A binding site made largely of loops and strands poses an awkward chemical problem. Its aromatic and aliphatic side chains sit among charged and polar ones, so a binder has to cover the greasy surfaces without stranding polar groups away from water. Here the target is a bacterial VOC domain-containing protein, possibly a single domain of it, and the binder is a nanobody. All structures and outcomes are computed, with no affinity measurements behind them.

Target sequence: MVPQTQGIAFNLDADAFITFGRSLPGAIRDPSGQPLELHHIVDFDLCWAFNLTDPWGNHYELNCYEYERIRRELVEARNVEPQRYWPRGD

Starting nanobody: DVQLVESGGGLVQPGGSLRLSCAASGDTSLINAMGWYRQAPGKQRELVATIIFSGGTNYADSVKGRFTISRDNAKNTVYLQMNSLRPEDTAVYYCNAFVWSSSGTYKNYWGQGTLVTVSS

The two are predicted to dock like this:
């Protein structure tokens, strides 16, 4: 893995992604420096993702492509309203 | 803030090709995804193609196999290669960016659009 000035993406399997999501909130920060929370999860339709930052401002994306499993076992199971990328038309 | 400028639109015959560009400027380090939408007269704006931070792409069914979204990170630019164009692809094409804001939410930014006309 080669560090980038704009950040790094990690593809997690569903077990790891769910474990991470269930641990929130904790010490992990979102890009605004506030505690990362489960409802910050992003629905990209092809995958689910969390965006986080380290103390130096590096952006990390954690994603999981096992879409239906995350939807059922994390999002619906915890009654979460995710962030949606694909906005409705004007 | 992020600013988006589309280019590459024009008049083309059915079966032809065009390549749209969307150059992003401003606070581009917070861009989480970019995409193309289009709006034909009298219709709602519809999603055409997206590319997310990690590189994954997604397409509307109506353009699969004909359109390709790509990204050049060095130029902060996203492209839409449109092949085998049809009259029903006629629309104003808008670039969109999905950006993490300092207020702790995501915001959508839009370009002003570029017109694509496909007609014989």
């Amino acid at each position: 893995m080669v560090p980038q000035t704009q950040g790094i993406a990690f593809n997690l399997d569903a077990d790891a992604f769910i474990t991470f999501g269930r641990s929130l909130p904790g010490a992990i920060r979102d890009p605004s420096g506030q505690p990362l929370e489960l409802h910050h999860i992003v629905d990209f339709d092809l995958c689910w993702a969390f965006n986080l930052t380290d103390p130096w401002g590096n952006h990390y994306e954690l994603n999981c492509y096992e879409y239906e499993r995350i939807r059922r076992e994390l999002v619906e199971a915890r009654n979460v309203e995710p962030q949606r990328y694909w906005p409705r038309g004007d | 803030d992020v600013q988006l400028v589309e280019s590459g639109g024009g008049l083309v015959q059915p079966g032809g090709s065009l390549r749209l560009s969307c150059a992003a400027s401003g606070d581009t380090s917070l861009i989480n995804a970019m995409g193309w939408y289009r709006q034909a007269p009298g219709k709602q704006r519809e999603l055409v193609a997206t590319i997310i931070f990690s590189g994954g792409t997604n397409y509307a069914d109506s353009v699969k196999g004909r359109f390709t979204i790509s990204r050049d990170n060095a130029k902060n630019t996203v492209y839409l290669q449109m092949n085998s164009l049809r009259p029903e692809d006629t629309a104003v094409y808008y670039c969109n960016a999905f950006v993490w804001s300092s207020s702790g939410t995501y915001k959508n930014y839009w370009g002003q659009g570029t017109l694509v006309t496909v007609s014989s």

Numbering runs sequentially along each chain, with no antibody scheme. Each candidate makes one edit to the nanobody's parent sequence, meaning the best design so far.

What happens with Asn32→Gln in CDR1? The asparagine lies against target Phe44 and hydrogen-bonds to target Asn51.

Prediction: The effect is neutral, and the parent stays. Glutamine touches target Asn51 without the hydrogen bond, and binder Met34 and Gly35 lose their backbone bonds to target Tyr85. These losses do not explain the unchanged result.

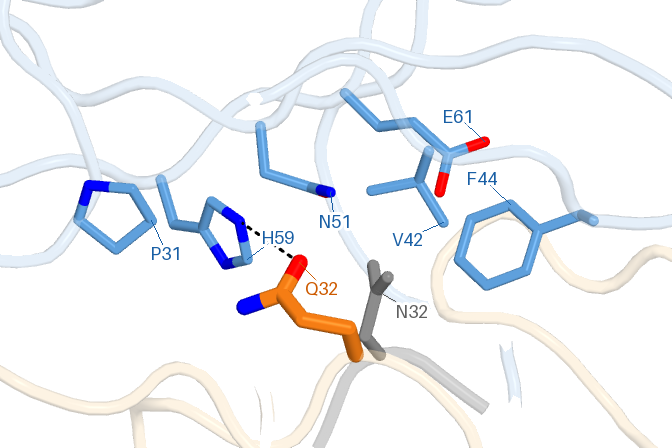
Asn32→Gln near target Phe44 and Asn51, with the old side chain gray, the new one orange and target residues blue. Here and below, any dashes link polar atoms that lie close in one sampled model; the text counts only contacts that most of the models share.

How does Ile52→Val fare in CDR2, where isoleucine rests on target Phe44?

Prediction: It scores below the parent. No reliable pose emerges, so we can only infer that the missing carbon helps fill the space beside the ring.

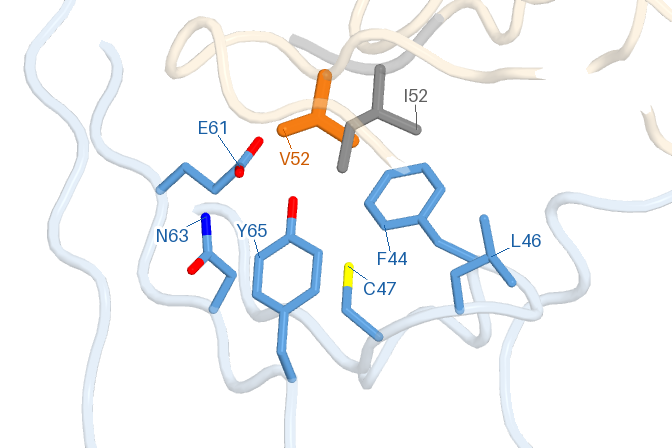
Ile52→Val near target Phe44, Leu46 and Cys47.

What about Leu30→Phe? This CDR1 leucine has no consistent contact with the target.

Prediction: The effect is positive, and this becomes the parent sequence. Phenylalanine meets target Pro31, Thr53 and His59, probably because a broad ring covers surface that leucine misses. Around target Trp86, binder Tyr37 gains a hydrogen bond to the backbone and binder Trp110 makes contact, while binder Leu47 lets go.

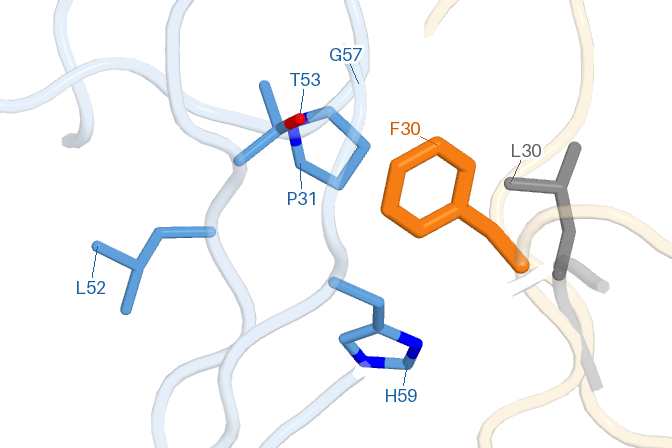
Leu30→Phe near target Pro31, Thr53 and His59.

What does Phe98→Leu do in CDR3? The ring sits among target Val42, Phe44, Arg84 and Tyr85.

Prediction: The candidate scores below the parent. Leucine keeps target Phe44 and Tyr85 but loses the other partners, and the recent gains at target Trp86 reverse. Hydrophobicity alone seems insufficient without the ring's breadth.

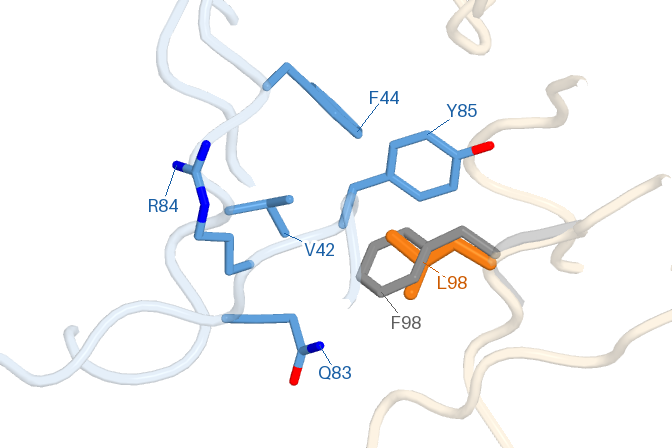
Phe98→Leu among target Val42, Phe44, Arg84 and Tyr85.

How does Thr50→Ser compare, at a CDR2 position touching target Tyr85?

Prediction: It scores about level with the parent, which is retained. Serine contacts target Tyr85 and Trp86, while binder Ala33 slips off target Phe44. Threonine's methyl group appears dispensable.

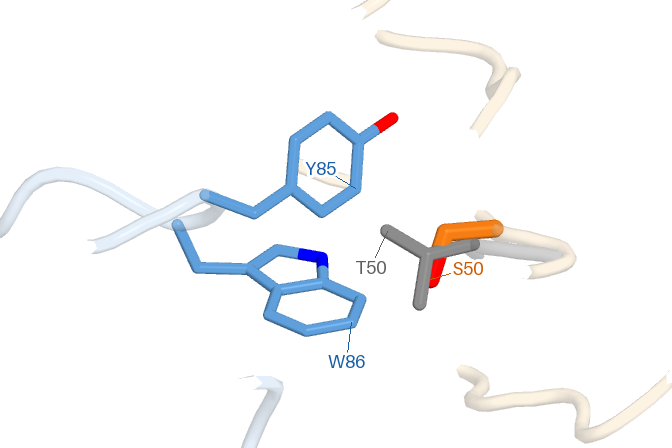
Thr50→Ser beside target Tyr85 and Trp86.

What follows from Phe30→Asn, replacing the CDR1 ring that lies on target Pro31, Thr53 and His59?

Prediction: The effect is negative. Asparagine only grazes target Pro31 and His59, and binder Tyr37 loses its bond to target Trp86. As with leucine, the smaller side chain probably covers too little of this patch.

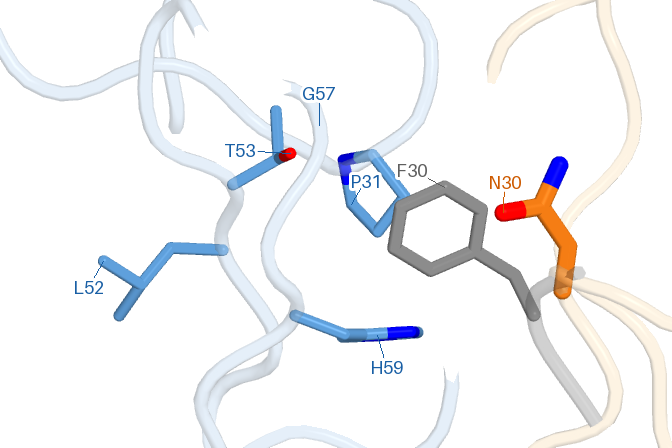
Phe30→Asn near target Pro31, Thr53 and His59.

What about Gly104→Ala in CDR3, where glycine just brushes target Ser32?

Prediction: This scores below the parent. Alanine makes only glancing contact with target Ser32 and His40, while binder Ala33 and Tyr37 lose their holds on target Phe44 and Trp86. The methyl may restrict the loop while offering little packing in return.

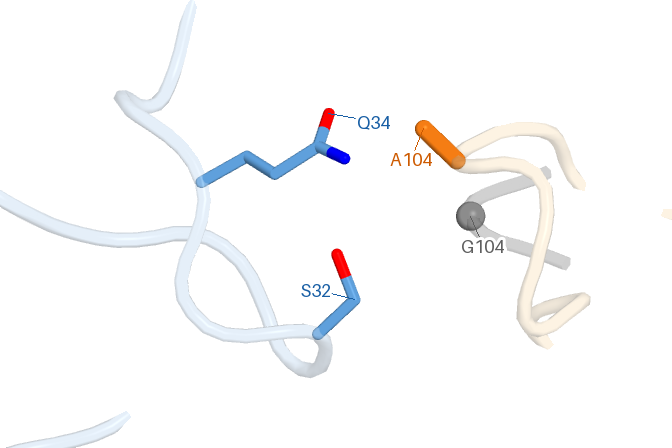
Gly104→Ala near target Ser32 and Gln34.

How does Phe53→Gln fare? This CDR2 ring lies across target Gly7, His59 and Glu61.

Prediction: Its effect is negative. Glutamine hardly engages those residues, although binder Asn58 picks up target Leu46. Glycine leaves a strand's backbone exposed, and a flat ring likely covers it better than a flexible amide.

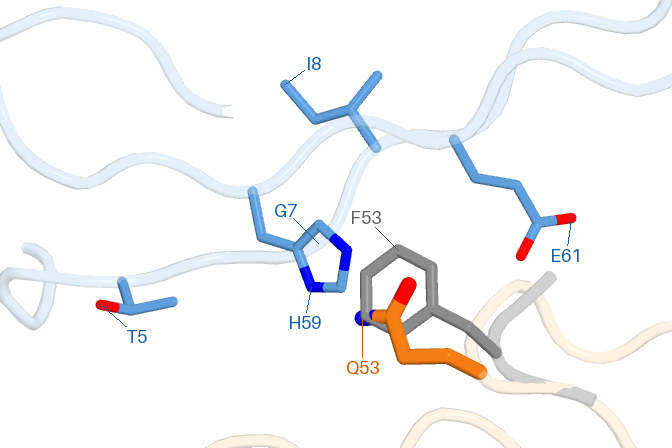
Phe53→Gln near target Gly7, His59 and Glu61.

What happens with Ile31→Thr, at a CDR1 position in light contact with target His59?

Prediction: The candidate falls below the parent. Threonine finds no lasting partner, and binder Phe30 loses target Pro31. Isoleucine may help indirectly by positioning its neighbor.

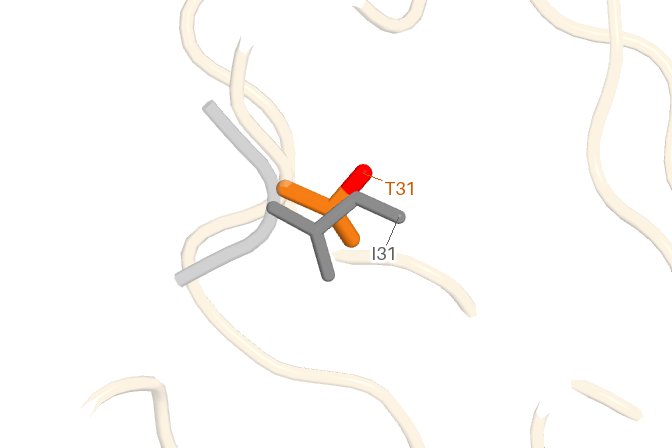
Ile31→Thr, with no target residue close enough to be drawn.

What does Ile52→Thr do to the CDR2 position resting on target Phe44?

Prediction: The effect is strongly negative. Threonine still touches target Phe44, but binder Ala33 and Phe98 both lose it, despite a new backbone bond from binder Tyr106 to target Gln83. Together with valine, this suggests that isoleucine's full nonpolar bulk supports the surrounding cluster.

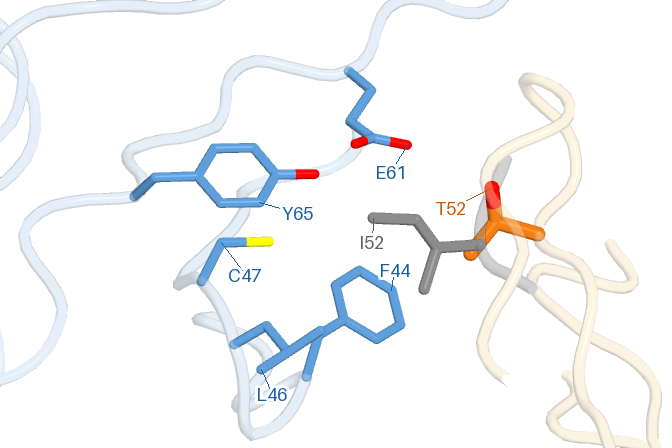
Ile52→Thr near target Phe44, Leu46 and Cys47.

How does Ala33→Met compare? The CDR1 alanine also touches target Phe44.

Prediction: It scores above the parent and is carried forward. Methionine reaches both target Phe44 and Tyr85, plausibly because its flexible, sulfur-bearing chain fits well against aromatic rings. Nearby contacts shift: binder Phe30 trades target Pro31 for Gly7, binder Thr50 leaves target Tyr85, and binder Phe53 leaves target His59.

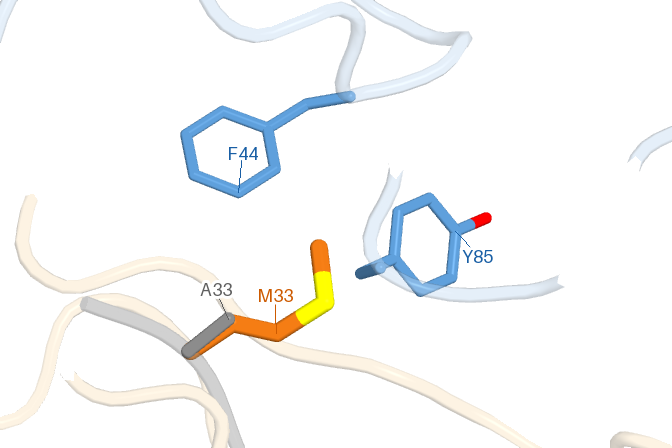
Ala33→Met beside target Phe44 and Tyr85.

What about Phe53→Glu, with this CDR2 ring now lying along target Gly7, Ile8 and Ala9?

Prediction: It scores far below the parent, with no dependable pose. Like glutamine, glutamate gives up the ring, and it would probably also bring a negative charge close to target Glu61.

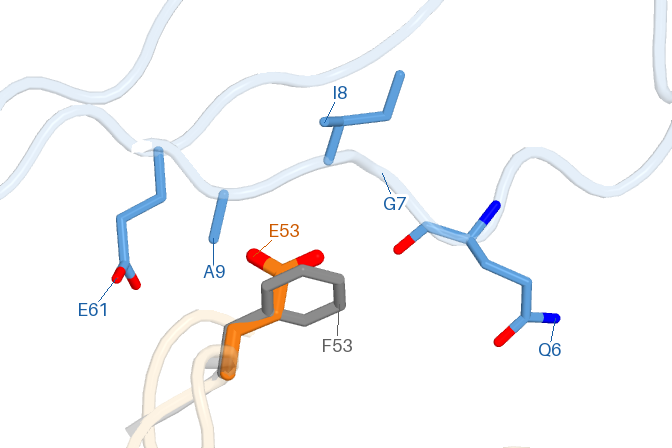
Phe53→Glu laid onto the parent's pose, near target Gly7, Ile8, Ala9 and Glu61.

What follows from Ser54→Leu? This CDR2 serine hydrogen-bonds to target Glu61 and Asn63.

Prediction: The effect is strongly negative, and the binder's placement is uncertain. Leucine's side chain cannot make those bonds and may crowd polar groups that need partners.

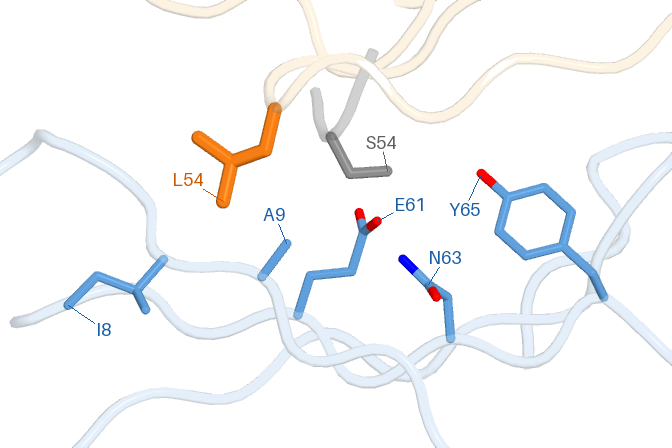
Ser54→Leu near target Glu61 and Asn63.

How does Gly56→Asn fare in CDR2, where glycine skims target Leu46 and Tyr65?

Prediction: The candidate lands far below the parent. Asparagine hydrogen-bonds to target Tyr65, but binder Ser54 loses its bond to target Asn63, and binder Phe30 and Phe53 shift partners. A side chain here may displace the loop, costing more than the new bond returns.

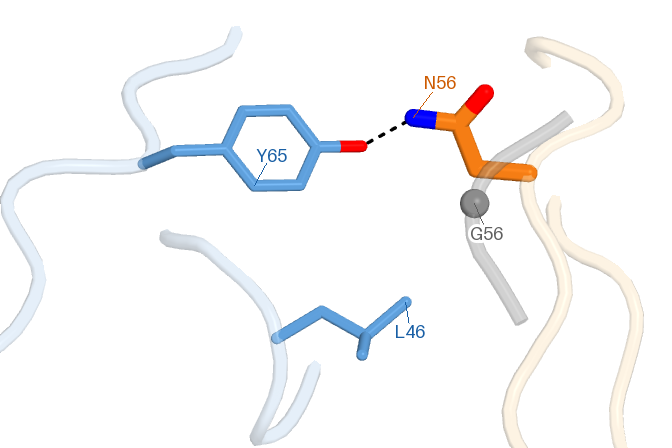
Gly56→Asn beside target Leu46 and Tyr65.

What happens with Tyr106→Phe? The CDR3 tyrosine leans on target Val42 and Gln83 and hydrogen-bonds to target Asn51.

Prediction: The effect is large and negative, and no trustworthy pose results. Only the hydroxyl is removed, so its bond to target Asn51 is likely an important anchor.

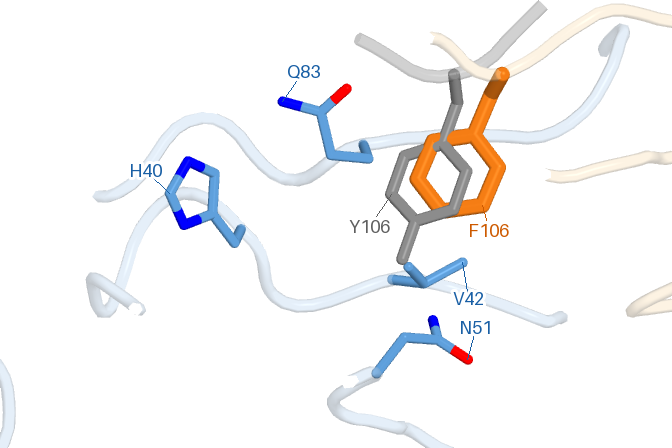
Tyr106→Phe near target Val42, Asn51 and Gln83.

What does Gly104→Trp do, replacing the CDR3 glycine that lightly touches target Ser32?

Prediction: The effect is positive, making this the parent sequence. Tryptophan nestles among target Ile28, Arg29, Asp30, Gln34, Pro35, Leu36, His40 and Leu52, and hydrogen-bonds to the backbone of Gln34 and Pro35. Binder Ser29 and Ser103 gain backbone bonds to target Thr5 and Asp30, respectively, while binder Trp100 releases target Pro31 and Ser32. Unlike alanine, the indole seems large enough to repay the loss of glycine's flexibility.

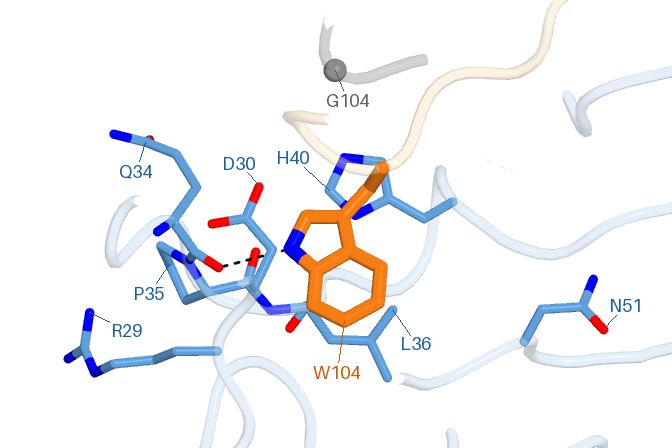
Gly104→Trp near target Asp30, Gln34, Pro35, Leu36 and His40, with the earlier binder laid onto the candidate's pose.

How does Phe98→Leu fare in this parent? The CDR3 ring still contacts target Val42, Phe44, Arg84 and Tyr85.

Prediction: It scores far below the parent. Leucine retains only target Tyr85, and binder Ser29 loses its bond to target Thr5. The edits made elsewhere apparently do not make this ring expendable.

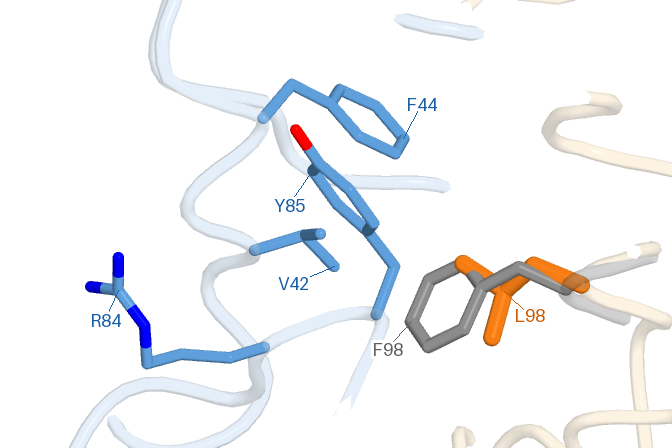
Phe98→Leu in the Trp104 parent, near target Val42, Phe44, Arg84 and Tyr85.

What about Trp104→Gln? The CDR3 indole lies along the target loop from Ile28 to Leu36, reaching His40 and Leu52 as well.

Prediction: The effect is strongly negative. Glutamine hydrogen-bonds to target Asp30 and touches Gln34, but the remaining packing disappears, along with binder Ser103's backbone bond. Hydrogen bonding alone seems a poor substitute for filling this pocket.

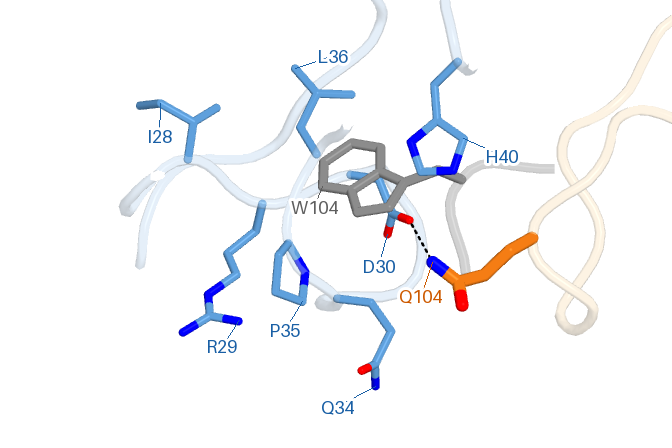
Trp104→Gln near target Ile28, Asp30, Gln34, Leu36 and His40.

The best design combines Leu30→Phe, Ala33→Met and Gly104→Trp. It scores far above the starting nanobody, and its predicted interface is confident.

Final nanobody: DVQLVESGGGLVQPGGSLRLSCAASGDTSFINMMGWYRQAPGKQRELVATIIFSGGTNYADSVKGRFTISRDNAKNTVYLQMNSLRPEDTAVYYCNAFVWSSSWTYKNYWGQGTLVTVSS

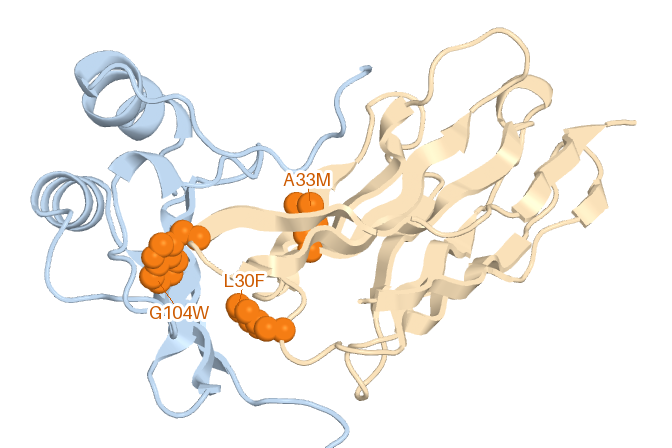
The final complex, with the target pale blue, the binder pale orange and side chains that differ from the start as orange spheres.

For this target, the predictions favor a well-filled hydrophobic cluster around target Phe44 and Tyr85, supplied by binder Met33, Ile52 and Phe98. They also favor rings on the neighboring surfaces: binder Phe30 against target His59, binder Phe53 over target Gly7 and Ile8, and binder Trp104 in the pocket by target Leu36 and His40. Polar partners are best kept where they already fit, with binder Ser54 facing target Glu61 and binder Tyr106 facing target Asn51.

Binder positions 32 and 50 tolerate the conservative edits tried, whereas Ile31 and Gly56 are better left alone despite their light contacts. The predictions argue against shrinking the hydrophobic side chains, swapping rings for polar or charged groups, and removing the hydroxyls at binder positions 54 and 106. A new hydrogen bond offers little when the packing around it is lost.